Transportin-1 from grapevine (Vitis vinifera) belongs to a family of receptors that carry proteins into the nucleus. The site considered here was a mostly helical surface in a sequence that may represent a single domain of the protein.

Target sequence: MSVTSTRKPRIRDDIEKEDAFRGLCATVRANPSGALSSLVHMCKAIASWHHIRSEDLHNDICQVLKGFKQMLNNGAWEQCMSALEPPEKEKLLNYLI

Starting minibinder, 87 residues: DDEDDEDAVEAFLEAMISLLEALLELIEEIKKSPDDDEKDKEEIIEKVREAAKIAVRAVKAFIRAFGRPNNKKIDRLVELVKEIFKR

Predicted structure:
Amino acid sequence: MSVTSTRKPRIRDDIEKEDAFRGLCATVRANPSGALSSLVHMCKAIASWHHIRSEDLHNDICQVLKGFKQMLNNGAWEQCMSALEPPEKEKLLNYLI
Amino acid sequence: DDEDDEDAVEAFLEAMISLLEALLELIEEIKKSPDDDEKDKEEIIEKVREAAKIAVRAVKAFIRAFGRPNNKKIDRLVELVKEIFKR
Repeated sequence: MSVTSTRKPRIRDDIEKEDAFRGLCATVRANPSGALSSLVHMCKAIASWHHIRSEDLHNDICQVLKGFKQMLNNGAWEQCMSALEPPEKEKLLNYLI
Repeated sequence: DDEDDEDAVEAFLEAMISLLEALLELIEEIKKSPDDDEKDKEEIIEKVREAAKIAVRAVKAFIRAFGRPNNKKIDRLVELVKEIFKR
């Protein structure tokens, strides 16, 4: 039995996870219109992460999602959201206030 | 950040692959444009390449956090990055 956690990087893991999602958001900003095909995948990834504590990252995600909502017309946003499982959709509502 | 992360890992990798594919398509479109100045084209392509560098860092951070969960998707990401910088 491990005496000390080899996962001491729980703080490091959170930092690495946050860096990964910051990079995702930045990649979207480099080509927002081209990023539309990634929207459902991005939403699922964001919804699956339960412990975002960084205010800056939370705001980044909010801006990305709101940007997509403004870009999508004629029920297209609602269609994308309906492709998500109910728990995923509920989780994403935290970012769309 | 453990066993429930399998779906998050797959979704993140799919999102990054799709984003890099879109960046590569953008580079191809810019190079095809007959009206734009070459210096303007290179400036935009440089921004796309900087975005690709950010994406590489994101994937590396993700792998450090979760391990290497799918070699095929990682291989695809590497290929896309190589194409972005080759063009």

The binder's first two helices faced the site. Each variant was built from the working design, the best one so far, and compared with it. All structures and outcomes below came from computation, and none was measured in an experiment.

## Variant 1: A11S and A61S

Together, A11S and A61S increased predicted affinity. In the binder's first helix, Ser11 kept alanine's contacts with target Lys44 and Ala45. In the second, residue 61 shifted from target Glu16 to Asp19 and Ala20, where a small hydroxyl may suit the partly charged surface. Both serines entered the working design, although their effects were not separated.

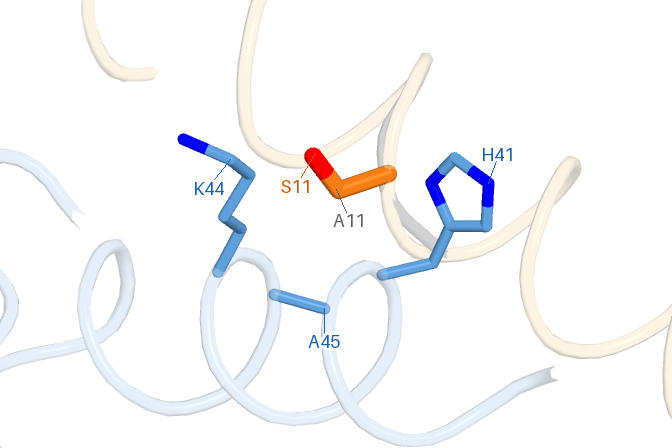
A11S near target His41, Lys44 and Ala45, with the old side chain gray, the new one orange and target residues blue. These views use one predicted model apiece and draw its polar contacts as dashes; the text counts only contacts that most of the models share.

## Variant 2: S11F and A58F

With S11F and A58F, predicted affinity was lower. Phe11 reached the same target residues as serine. Phe58 added target Asp19 to alanine's contacts with Ala20 and Gly23, but binder Ser61 lost Asp19 and Ala20, suggesting that the ring displaced its neighbor.

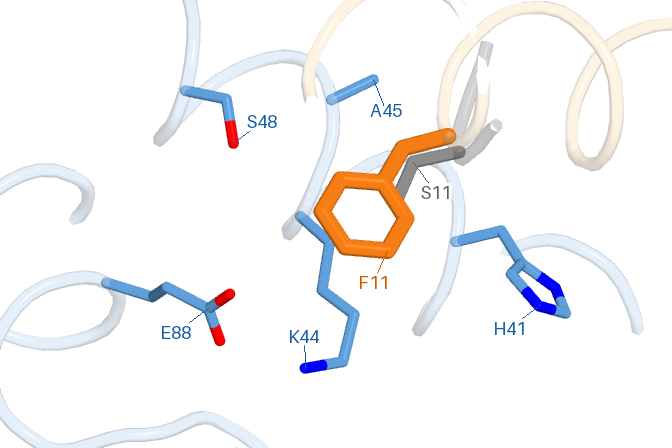
S11F beside target Lys44, Ala45 and Ser48.

## Variant 3: A58V and R64E

Combining A58V with R64E decreased predicted affinity. Val58, like alanine, met target Ala20 and Gly23. Binder Arg64 had rested against target Glu16, and its replacement put a negative charge near that acid. Repulsion may have outweighed new polar bonds to target Lys8 and Arg12, though binder Ser61 also lost its contacts.

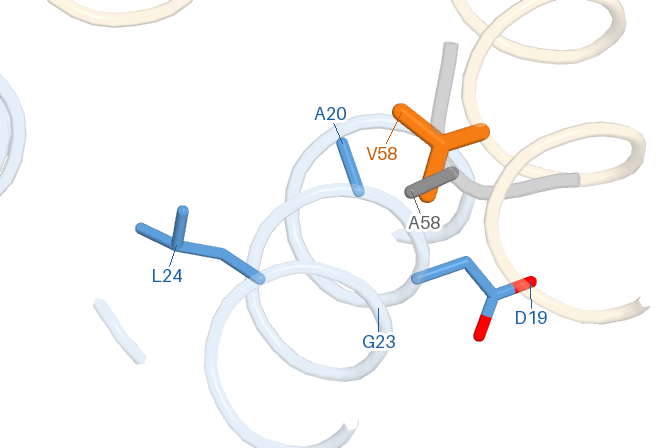
A58V facing target Ala20 and Gly23.

## Variant 4: L23M and R64Y

L23M and R64Y gave much lower predicted affinity. Binder Leu23 had lain against target Asn31, which methionine only grazed. Tyr64 still met target Glu16 but lacked arginine's complementary charge. Either change could have been responsible.

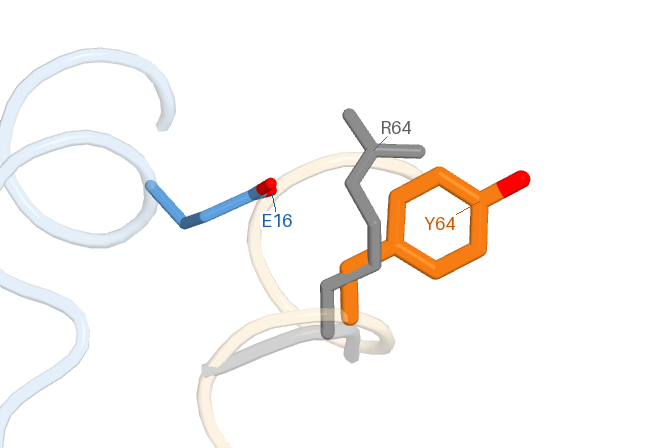
R64Y next to target Glu16.

## Variant 5: A8L

The single substitution A8L increased predicted affinity. Early in the first helix, alanine had scarcely reached target Ala45 and Ser48. Leucine extended to target Phe21, Ser48 and Trp49, probably burying nonpolar surface against the two aromatic rings. It was carried forward.

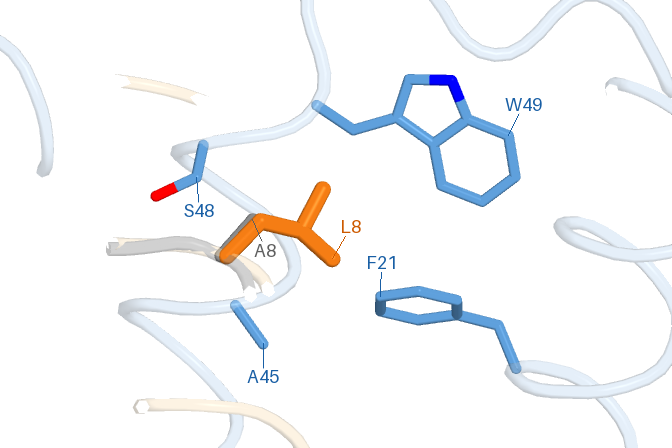
A8L among target Phe21, Ala45, Ser48 and Trp49.

## Variant 6: A15F

After A15F, predicted affinity decreased sharply. The alanine methyl group had fitted against target His41 and Met42, whereas phenylalanine could not be placed reliably. Crowding was a plausible but unconfirmed cause.

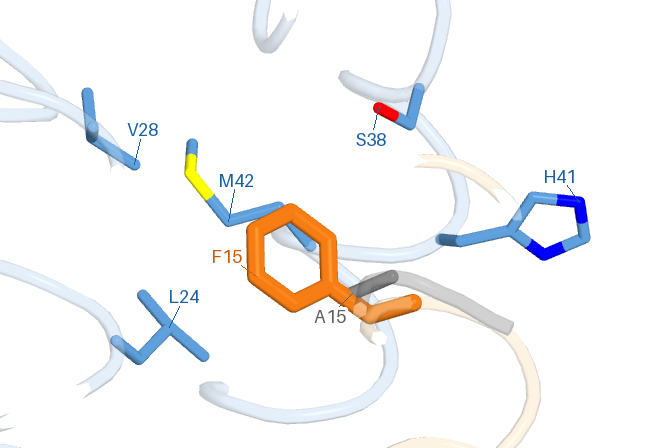
A15F near target Leu24, His41 and Met42.

## Variant 7: E14M and A15F

When E14M accompanied A15F, predicted affinity was far lower than for the working design. Met14 kept glutamate's contact with target His41. Phe15 reached beyond alanine's partners to target Leu24 and Ser38, while binder Leu19 lost its packing against target Val28 and Ser38. The ring may have gained contacts at its neighbor's expense.

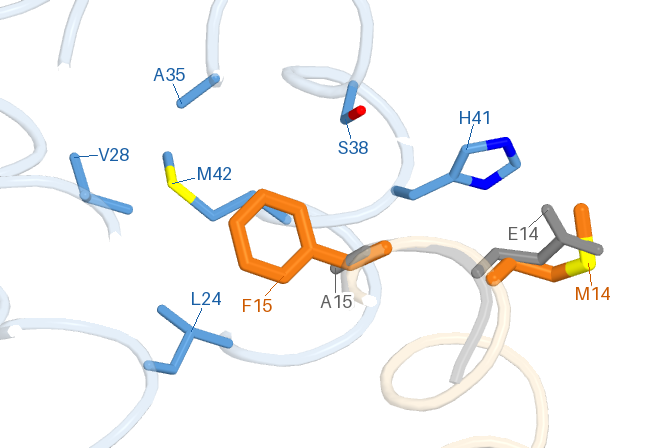
A15F and E14M with target Leu24, Ser38, His41 and Met42.

## Variant 8: D7R, L8F, S18T and A55G

Introducing D7R, L8F, S18T and A55G produced higher predicted affinity. Phe8 retained target Phe21 and Trp49 and added Lys17 and Ala45, consistent with a broad ring suiting this aromatic patch. Thr18 covered target Ser37 as well as Ser38. Where Ala55 had only brushed target Thr27, glycine allowed a backbone hydrogen bond. Arg7, like aspartate, hardly touched target Ser48. All four were kept, with no way to credit one alone.

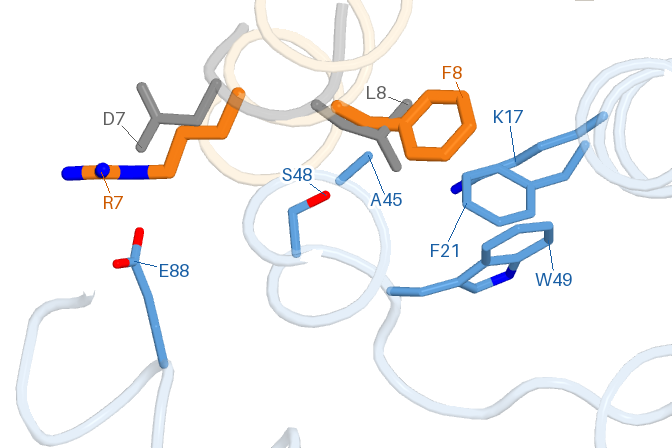
L8F and D7R near target Lys17, Phe21, Ser48 and Trp49.

## Variant 9: D1Q, D4E, F12I and S61A

The set D1Q, D4E, F12I and S61A greatly decreased predicted affinity. Phe12 had spanned target Ala20, Phe21 and Leu24; isoleucine kept only Leu24 and added Ala45. Ala61 gave up serine's contacts with target Asp19 and Ala20. These losses apparently outweighed a hydrogen bond from Glu4 to target His50. Binder residue 1 remained without a stable partner.

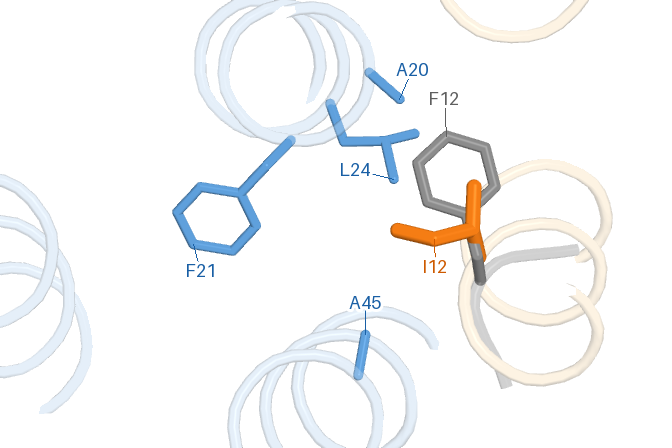
F12I opposite target Ala20, Phe21, Leu24 and Ala45.

## Variant 10: E14M and M16A

With E14M and M16A, predicted affinity was higher. Met14 lay against target His41 as glutamate had, perhaps offering the ring a better, nonpolar surface. Ala16 largely withdrew from target Leu24, so added contacts did not explain the gain. Both substitutions joined the working design.

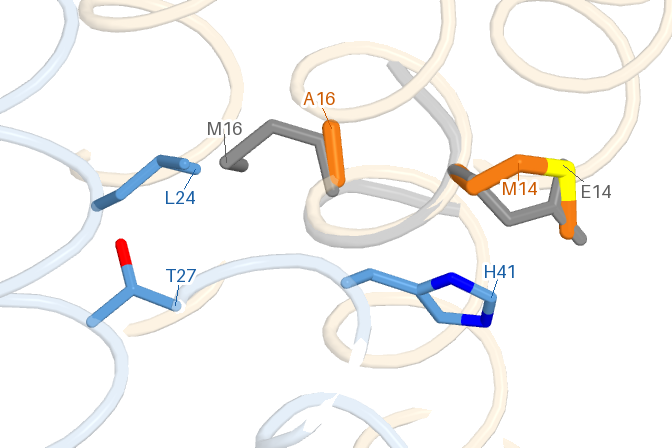
E14M and M16A with target Leu24, Thr27 and His41.

## Variant 11: D1Y and L19Q

Pairing D1Y with L19Q caused a large decrease in predicted affinity. Binder Leu19 had nestled among target Thr27, Val28, Ala35 and Ser38. Glutamine hydrogen-bonded to Ser38 but lost Val28, and partly burying its polar amide was probably costly. Tyr1, in the binder's terminal loop, made no lasting contact.

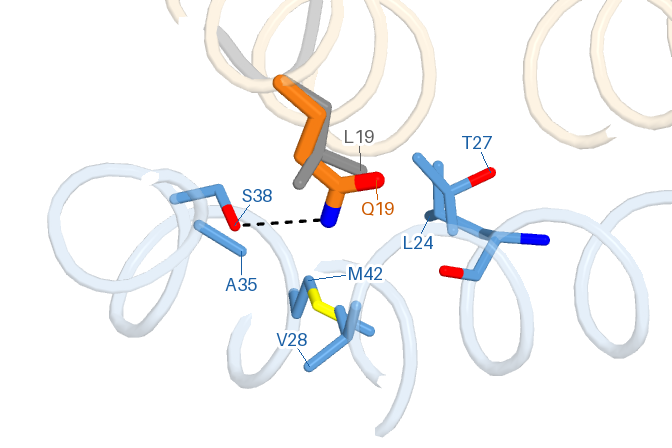
L19Q among target Thr27, Val28, Ala35 and Ser38.

## Variant 12: S11V and T18K

For S11V and T18K, predicted affinity was much lower. Val11 preserved the contacts with target Lys44 and Ala45. Lys18 stayed against target Ser37 and Ser38 but lost threonine's hydrogen bond to Ser38, which may favor a short hydroxyl-bearing partner. Binder Arg64 also left target Glu16, so the cause remained uncertain.

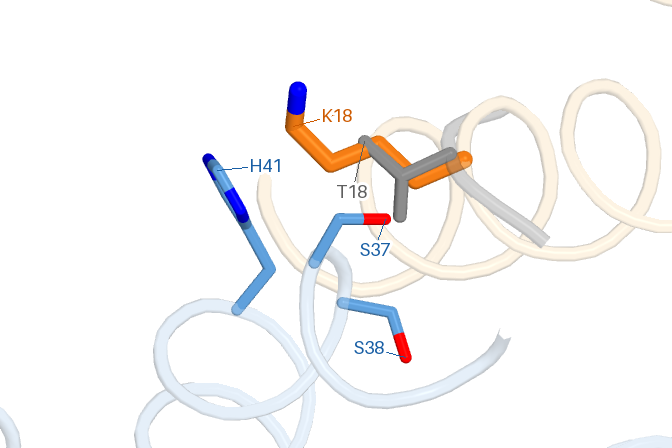
T18K beside target Ser37, Ser38 and His41.

## Variant 13: M14Q

On its own, M14Q decreased predicted affinity substantially. Both side chains touched target His41, so that contact did not explain the difference. Glutamine resembles methionine in length but is polar, suggesting that nonpolar character mattered here, in keeping with the earlier replacement of glutamate.

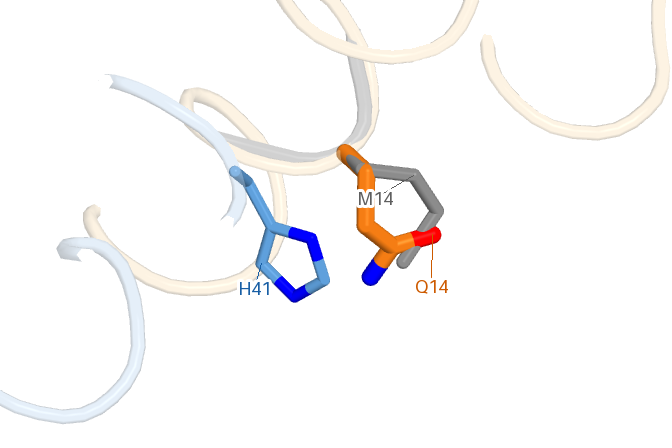
M14Q alongside target His41.

## Variant 14: L19A

The truncation L19A left predicted affinity far lower. Alanine kept target Thr27 and the backbone hydrogen bond to Ser38 but no longer packed against Val28, Ala35 or Ser38. Together with the glutamine result, this suggested that binder position 19 needed both bulk and hydrophobicity.

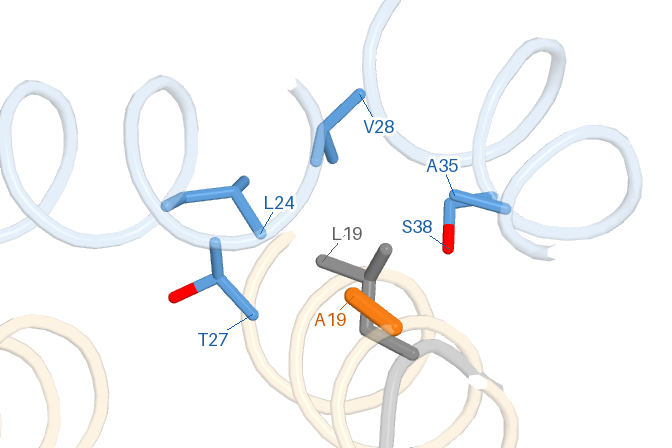
L19A facing target Thr27, Val28, Ala35 and Ser38.

## Variant 15: S61T

S61T led to lower predicted affinity. Threonine kept target Ala20 but exchanged Asp19 for Glu16, while binder Arg64 and Ala65 lost target Glu16 and Lys17, respectively. The extra methyl group may have unsettled this end of the second helix.

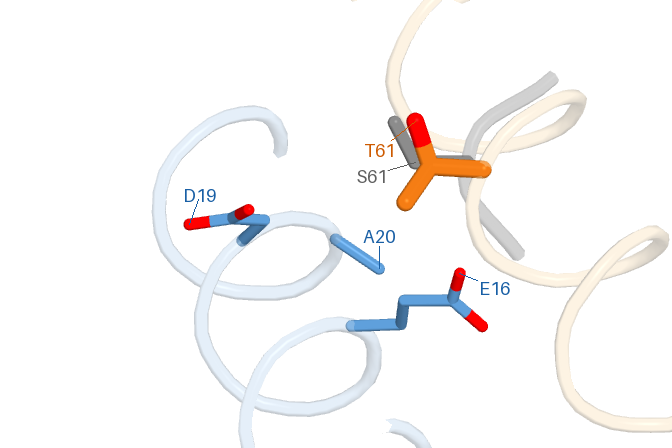
S61T near target Glu16, Asp19 and Ala20.

## Variant 16: F12N and F66L

With F12N and F66L, predicted affinity decreased steeply. Small, polar Asn12 made only glancing contacts where phenylalanine had covered target Ala20, Phe21 and Leu24. Leu66 lost phenylalanine's contact with target Lys17. Reduced nonpolar packing was the likely cause, though neither substitution was isolated.

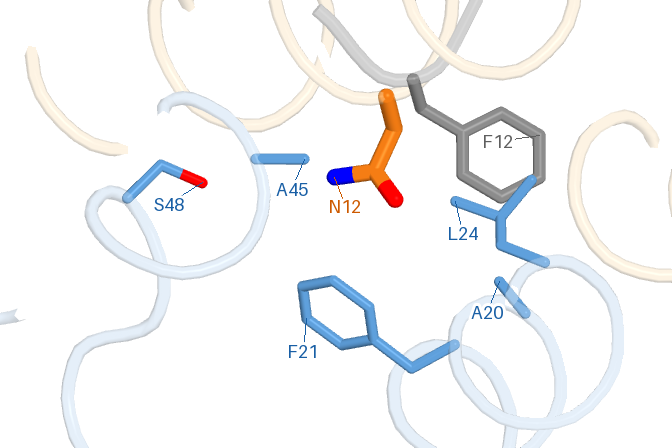
F12N opposite target Ala20, Phe21 and Leu24.

## The final design

Variant 10 was the best overall, with much higher predicted affinity than the starting design. Relative to the start, it carried D7R, A8F, A11S, E14M, M16A, S18T, A55G and A61S, and its interface was modelled with confidence.

Final sequence: DDEDDERFVESFLMAAITLLEALLELIEEIKKSPDDDEKDKEEIIEKVREAAKIGVRAVKSFIRAFGRPNNKKIDRLVELVKEIFKR

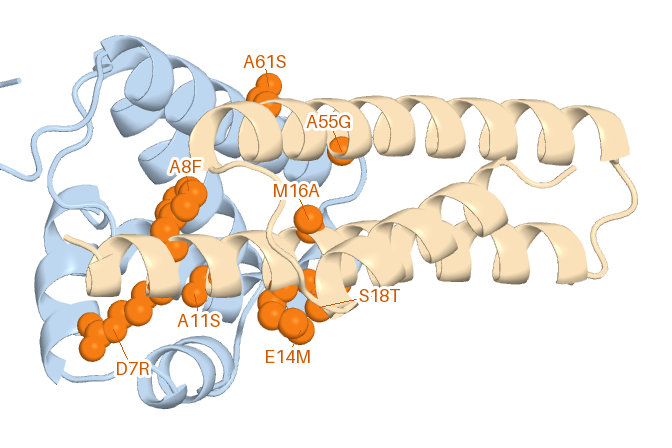
The final complex, with the target pale blue, the binder pale orange and side chains that differ from the start as orange spheres.

The predictions favored a hydrophobic face on the binder's first helix: a large residue at position 8 against target Phe21 and Trp49, methionine at 14 against target His41, and leucine at 19 against target Val28 and Ala35. Single substitutions supported each of these, as well as alanine at 15 and serine over threonine at 61. Combined substitutions pointed less directly to binder Phe12 over target Phe21 and Leu24, Thr18 beside target Ser38, small residues at 55 and 58, and Arg64 near target Glu16.

The predictions disfavored polar replacements at binder positions 12, 14 and 19, shortening Leu19, and adding bulk where the helices approached the target closely, especially at 15. More tentatively, they argued against placing a negative charge beside target Glu16.